Side-chain replacements in a minibinder against a Xanthomonadales STAS/SEC14 domain-containing protein

Target sequence: MSGPYSISFDYRHGELRAHVKGESSMANTVAYWDEIADQIDRLKPLSLLLVDEFSGPPLTADDWMKLVESMNGKGLEALRIAHVKPHGLEKIEFCEIFAKEAGLDARVFTDVRVAELWLRHGERQLPDAPPRRKEAASPEPDKARDKRG

Starting binder, 75 residues: QDVIPIPDKNGEVKVYYERRGPWRRNEKGELEQVKNVATIYYIDENGKFREVIIPKSEALDYLKKNFPDFDIKLQ

This is the structural model for those sequences.
Amino acid sequence: MSGPYSISFDYRHGELRAHVKGESSMANTVAYWDEIADQIDRLKPLSLLLVDEFSGPPLTADDWMKLVESMNGKGLEALRIAHVKPHGLEKIEFCEIFAKEAGLDARVFTDVRVAELWLRHGERQLPDAPPRRKEAASPEPDKARDKRG
Amino acid sequence: QDVIPIPDKNGEVKVYYERRGPWRRNEKGELEQVKNVATIYYIDENGKFREVIIPKSEALDYLKKNFPDFDIKLQ
Repeated sequence: MSGPYSISFDYRHGELRAHVKGESSMANTVAYWDEIADQIDRLKPLSLLLVDEFSGPPLTADDWMKLVESMNGKGLEALRIAHVKPHGLEKIEFCEIFAKEAGLDARVFTDVRVAELWLRHGERQLPDAPPRRKEAASPEPDKARDKRG
Repeated sequence: QDVIPIPDKNGEVKVYYERRGPWRRNEKGELEQVKNVATIYYIDENGKFREVIIPKSEALDYLKKNFPDFDIKLQ
């Protein structure tokens, strides 16, 4: 039996903001993502800013993979997602990789201010420009030390 | 470690600094976090979000060279 959580929403100018607090568990995480999916279906936002203040042990990598798979087809594919984890990010930051591999335009951050910059000014994935290589600001496979400026 | 805002001469924060590297898959397909780097975030002259990942030892020089009019106080 999982403990309670709370979630609040704010929506302006195409940006859905969600702020979640409570005890970290797989059940609670699925539940609040279901609430977010309902808001996405209702509001059709362009972006999501999630401030995740769940406390306690983070989801495992396997749990995160299962979560991402379970959200397939629930509208997350249509928007840019910034998941902000102010505390404890070091154990879950890799989840961004799973989301991107599932085709989501998603990133994980520790800081709301940086997340807001990315949501508003970041380069979007270009699904209608396949096999064309683009020298843009988008992430590219390169050495871990260096990244384009 | 916290993200450090770097204000311009007018006090506006347009650059952020973080002593933290991204996660990636290595050549073997394994997840790893890039070590001994810092990340610099800013909006460039074309309005694009930029993320620069560089060795921690080079970060101050990079900021001074590329943002000379900013109030750079790294600790």

The site comprised the target's helical residues E93, F94, I97, F98, E101, R113, V114, L117, W118 and H121, strand residues R107 and F109, and loop residues L89, T110, D111, G122 and E123. All structures and binding outcomes here came from computation, and none was measured.

At the start, binder Y16, Y41, I43 and F49 covered the target patch around V114, L117 and H121, while binder L31 lay against target F94, I97 and F98. Binder R20, R25 and E51 formed salt bridges with target E93, E101 and R107, respectively. Each design below was made from the best binder so far, called the template, and compared with it. All replacements were in the binder.

Design 1. With F49->M, V52->F and E58->R, predicted binding was much weaker. In strand 6, F49 had touched target V114, L117, W118 and H121. M49 kept the backbone hydrogen bond to H121 but lost V114, suggesting that a flexible chain filled this patch less well than a ring. F52 only grazed the target's tail, and helix position 58 made no steady contact either way. The pose shifted, and binder E18 lost its hydrogen bond to target T110.

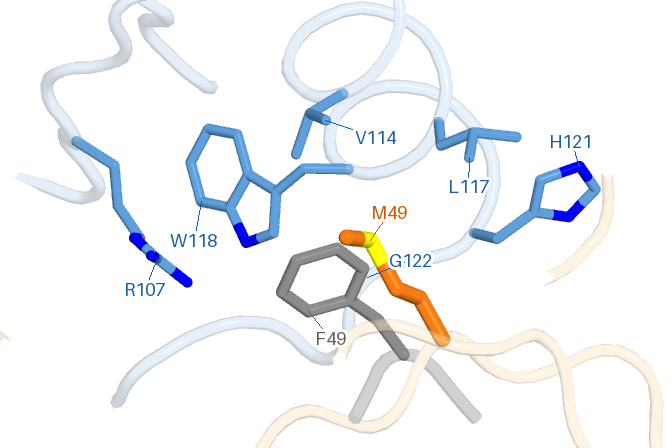
F49->M, with the old side chain in gray, the new one in orange and target residues in blue, including V114, L117, W118 and H121. Here and below, any dashes link polar atoms that lie close in one sampled model; a bond that most other predictions lack is treated as absent in the text.

Design 2. F49->M, R50->Y and E51->W scored far below the template, and no reliable pose emerged. These consecutive strand 6 replacements removed both the F49 ring and the carboxylate that had paired with target R107. R50 had made no steady contact. Losing the ring and the salt bridge together may have left this strand poorly anchored.

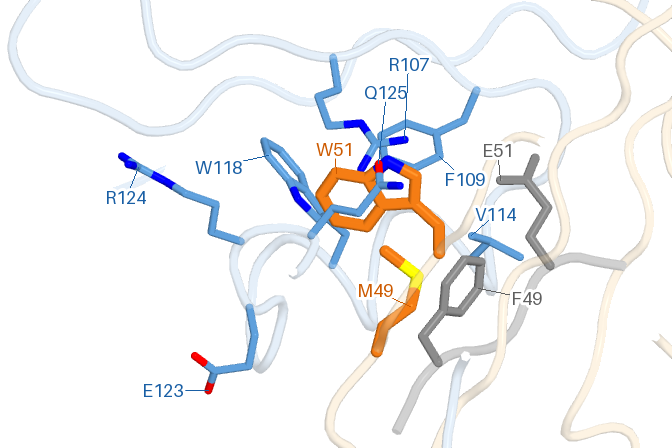
F49->M and E51->W near target R107, F109, V114 and W118.

Design 3. The combination E18->P, G21->R and K48->H ranked worse. P18 lost the hydrogen bond from strand 2 to target T110, and proline, which lacks a backbone NH, may also have disturbed the strand. R21 brushed target E93 as lightly as glycine had. H48 gained packing and a hydrogen bond with target E123, which lysine had only grazed, but in the shifted pose this evidently did not compensate.

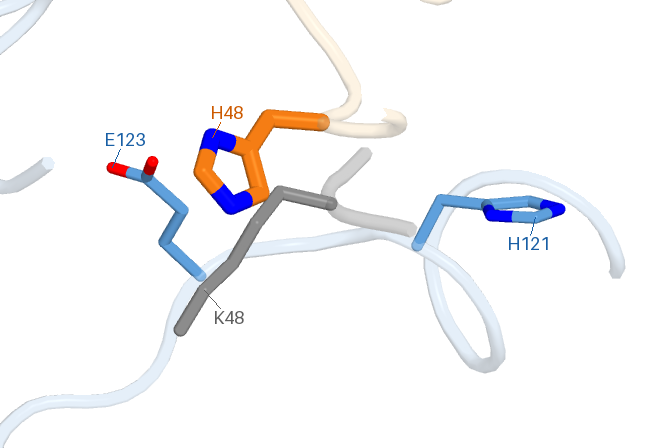
K48->H beside target H121 and E123.

Design 4. Y41->N, F49->Y and E51->A gave a large predicted loss. N41, in strand 5, still touched target V114, though with a smaller, polar side chain. Y49 kept target L117, W118 and H121 but lost V114, so an aromatic ring alone did not preserve the packing here. A51 could not form the salt bridge to target R107. The pose moved, and binder E18 again lost target T110.

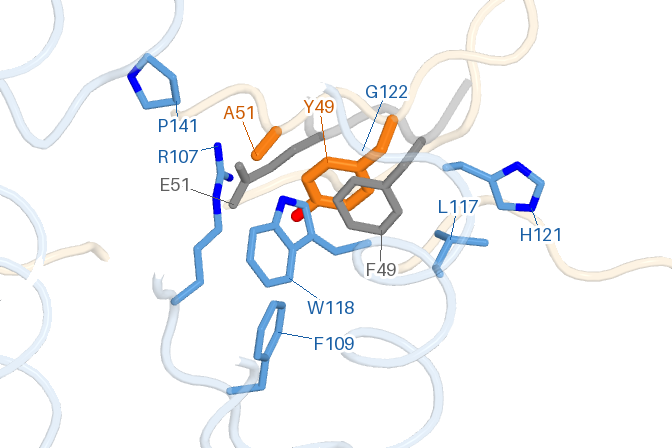
F49->Y and E51->A with target R107, L117, W118 and H121.

Design 5. After F49->I and E51->M, predicted binding was weaker. The binder settled differently: I49 lost target V114 and W118, picked up R120, and moved its backbone hydrogen bond from H121 to G122. M51 lay against target H121 instead of pairing with R107. Binder E18 left target T110 for R107, but binder R20 also came near that arginine, a probably unfavorable meeting of positive charges.

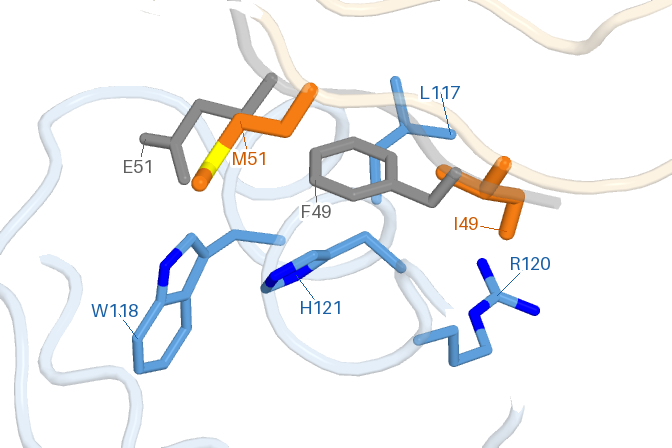
F49->I and E51->M with target L117, W118, R120 and H121, the old binder laid onto the new pose.

Design 6. W23->Y, R50->Y and E58->V ranked much worse, with no dependable placement of the binder. Only W23, in strand 3, had held a steady contact, against target E93. Its broad ring may have mattered there, or the other replacements may have affected the binder's fold. The contacts did not explain so large an effect.

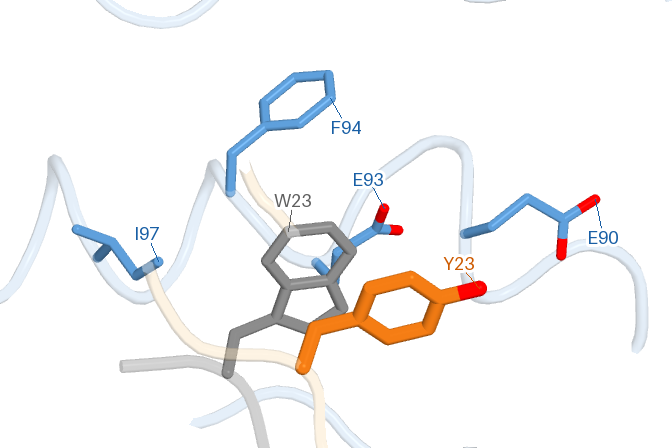
W23->Y near target E90, E93, F94 and I97.

Design 7. For V3->Q, Y41->T and E51->L, the predicted loss was large, and the pose was uncertain. V3, in strand 1, had rested on target D111, Y41 had covered V114, and E51 had paired with R107. Leucine offered that arginine no opposite charge, and threonine had far less surface than tyrosine. Any of the three could have contributed.

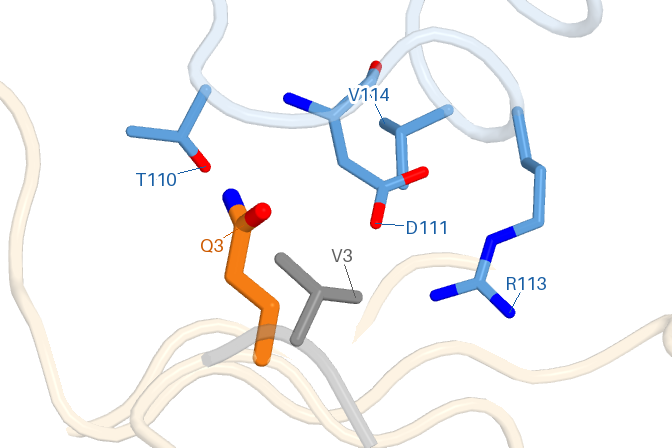
V3->Q with target T110, D111, R113 and V114, the variant laid onto the earlier design's pose.

Design 8. G21->D, L31->I and I43->L scored above the template. In strand 4, I31 kept target F94, I97 and F98, and in strand 5, L43 kept L117 and H121. Both swaps preserved hydrophobic volume while changing the branching, which may have refined the fit. Loop residue D21 made no steady contact, and binder W23 lost its packing against target E93. The contacts did not single out a cause. This design became the template, with all three replacements carried forward.

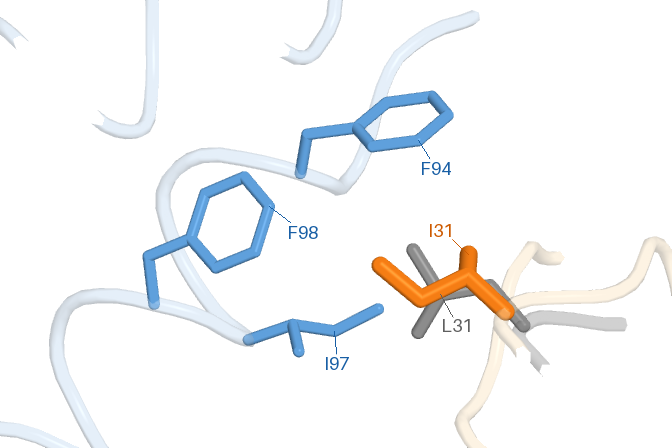
L31->I against target F94, I97 and F98.

Design 9. Y16->D, R25->N and Y41->I made predicted binding far weaker and left no trustworthy pose. Y16, in strand 2, had spanned target R113, V114 and L117, and a short, charged aspartate was probably a poor cover for the two hydrophobic residues. R25, in strand 3, had lain along target I97 and paired with E101, whereas asparagine lacked both its reach and its charge. I41 also removed the other tyrosine ring over target V114.

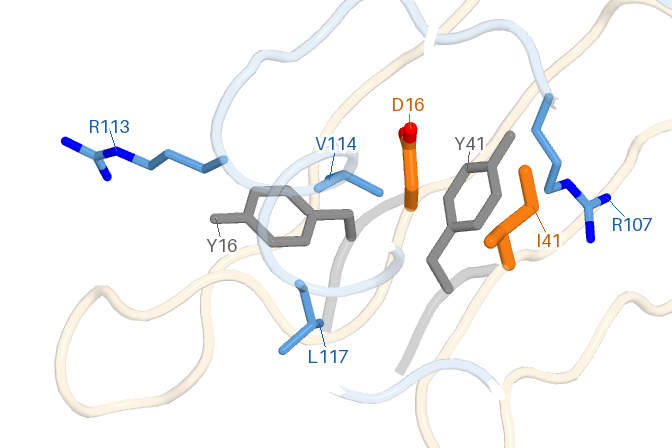
Y16->D and Y41->I near target R107, R113, V114 and L117.

Design 10. R24->E with K48->R ranked worse than the template. In this template, strand 3 residue R24 formed a salt bridge with target E93. E24 lost it and only skimmed target I97 as the pose shifted, although binder W23 regained E93. R48 touched target H121 and E123 as faintly as lysine had. Charge reversal near an acidic part of the target was the likelier cause.

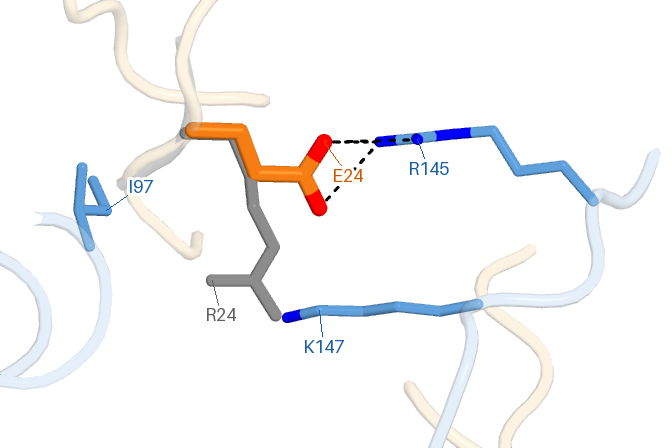
R24->E with target I97, R145 and K147, the old binder laid onto the new pose.

Design 11. Y41->V, L43->A and G47->L brought a predicted loss. V41 still touched target V114, but A43 kept only H121 and no longer reached L117. In strand 6, L47 retained glycine's backbone hydrogen bond to target H121 and added packing there. Binder F49 lost target V114 and gained R107, while binder E18 lost target T110. Shrinking both strand 5 side chains probably left the hydrophobic patch underfilled.

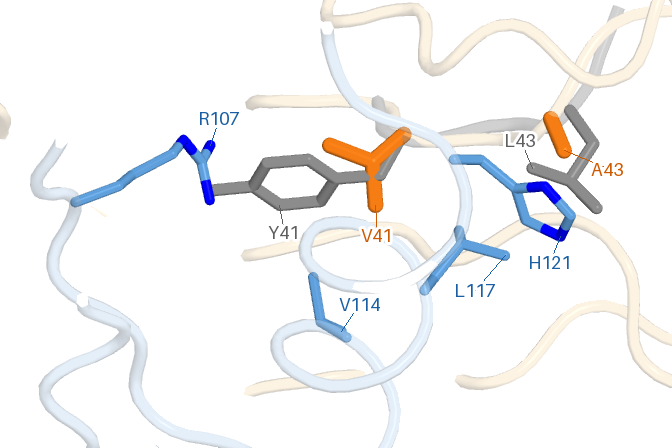
L43->A and Y41->V with target R107, V114, L117 and H121, the old binder laid onto the new pose.

Design 12. With T39->I and Y62->W, predicted binding was stronger. Neither position, one in strand 5 and one in the helix, steadily touched the target before or after. Elsewhere, binder K14 gained packing against target L117, and binder W23 returned to target E93. The new hydrophobic side chains may have steadied the binder's own fold, though this was an inference and neither was tried alone. Both replacements were kept in the new template.

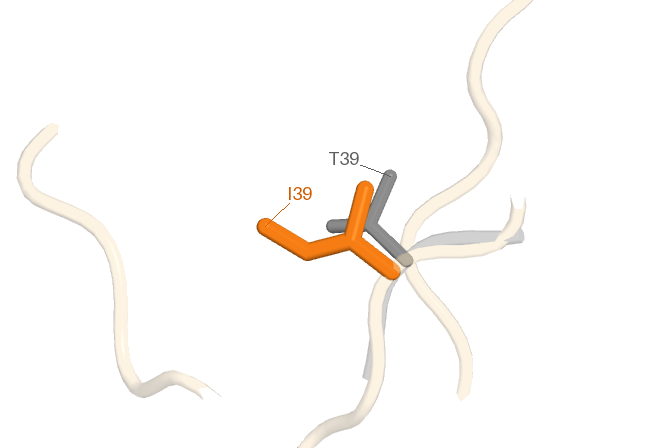
T39->I, with no target residue close enough to be drawn.

Design 13. The pair Y16->A and R50->P scored far below the template. A16 kept target V114 but lost R113 and L117, consistent with a need for the large ring. R50, which in this template paired with target E123, gave way to a proline that made no steady contact and may have distorted strand 6 beside F49. The pose shifted, and binder K14 and L43 both lost target L117.

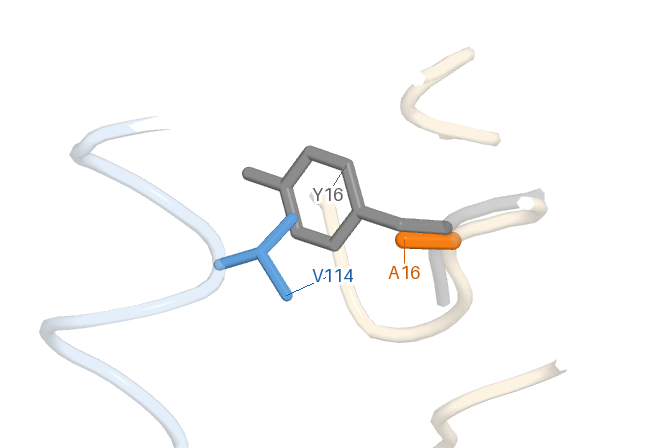
Y16->A with target V114, the old binder laid onto the new pose.

Design 14. D21->G, I31->L and I39->T, each a return to the starting residue, ranked worse. L31 kept target I97 and F98 but lost F94, and G21 only brushed E93. T39, like isoleucine, made no steady contact. Binder W23 gained a hydrogen bond to target E93 and packing on I97, while binder K14 lost target L117 and binder R25 lost target I97. The result supported the template's three residues as a group. Leucine had reached F94 in the starting design, so that lost contact depended on context.

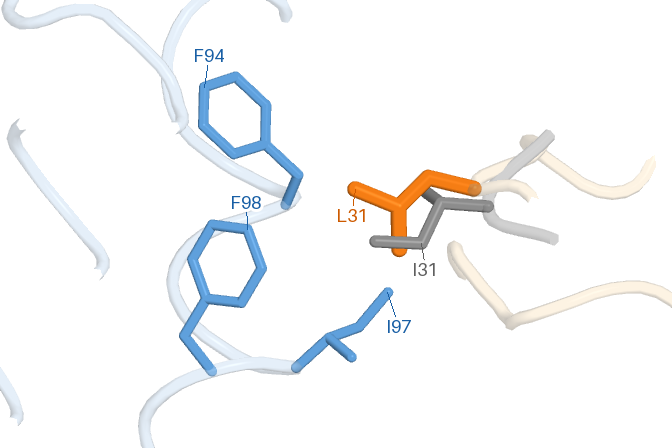
I31->L against target F94, I97 and F98.

Design 15. Y16->R and Y41->D produced a large predicted loss, and the binder could not be placed reliably. Both tyrosines had covered target V114, with Y16 also reaching R113 and L117. Charged groups there would probably have been costly to bury, and R16 may also have been repelled by target R113.

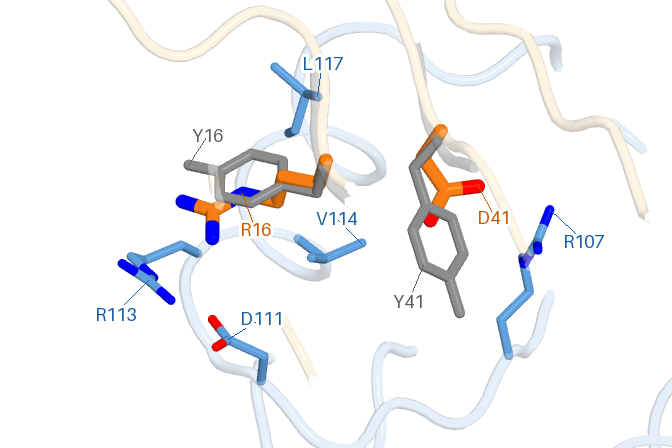
Y16->R and Y41->D near target R107, R113, V114 and L117, the variant laid onto the earlier design's pose.

Design 16. Predicted binding with E18->K and R50->V was much weaker. K18 gave up the hydrogen bond to target T110 for a salt bridge with E93, and V50 lost the salt bridge to target E123. Binder K14, R20 and R25 also lost their packing on target L117, L89 and I97, respectively. The new ion pair apparently did not make up for these losses, perhaps because binder R20 already engaged E93.

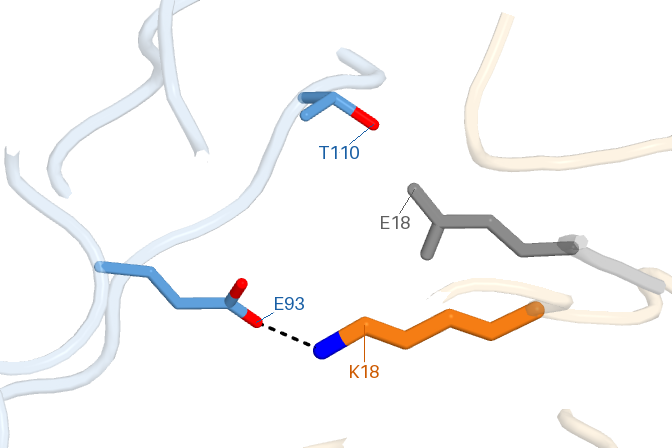
E18->K with target E93 and T110.

Design 17. N10->K, E18->G and N46->K scored below the template. Loop positions 10 and 46 made no steady target contact with either side chain. G18 lost the hydrogen bond to target T110, as proline and lysine had, and binder K14 lost target L117. The missing glutamate was the most direct explanation, though glycine's flexibility or the added positive charge could have contributed.

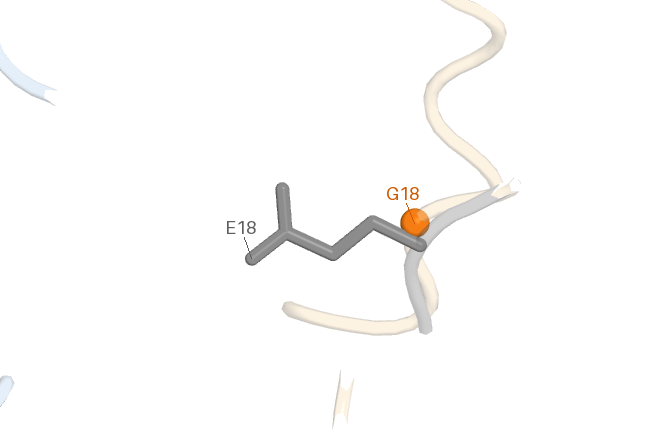
E18->G, with the old binder laid onto the new pose and no target residue close enough to be drawn.

Design 12 was the best overall. It carried G21->D, L31->I, T39->I, I43->L and Y62->W, ranked far better than the start and had a confidently predicted interface.

Final binder sequence: QDVIPIPDKNGEVKVYYERRDPWRRNEKGEIEQVKNVAIIYYLDENGKFREVIIPKSEALDWLKKNFPDFDIKLQ

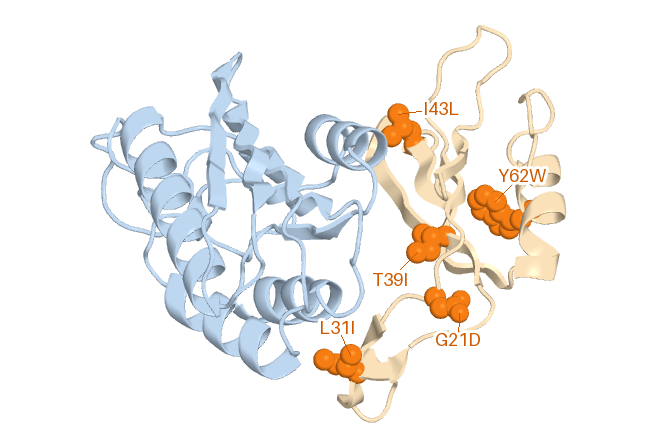
The final complex, with the target in pale blue, the binder in pale orange and side chains that differ from the start as orange spheres.

Since replacements always came in groups, the preferences at single positions remained inferences. The predictions favored broad hydrophobic cover of target V114, L117, W118 and H121, supplied by aromatic binder Y16, Y41 and F49 and aliphatic L43, with a backbone hydrogen bond from F49 to H121. At target F94, I97 and F98, they favored a branched hydrophobic residue at binder position 31, isoleucine in the best design, with W23 alongside on E93 and F94.

Around these patches, the predictions favored matched polar partners: binder E18 for target T110, E51 for R107, and arginines at binder positions 20, 25 and 50 for target E93, E101 and E123, respectively. They disfavored designs that shrank or charged the two tyrosines, replaced F49, removed the glutamates at 18 or 51, reversed the charge at 24, or put proline into the contacting strands. The predicted gains came with the aromatic residues at the interface and these polar partners left in place, alongside modest changes in hydrophobic shape and replacements away from the target.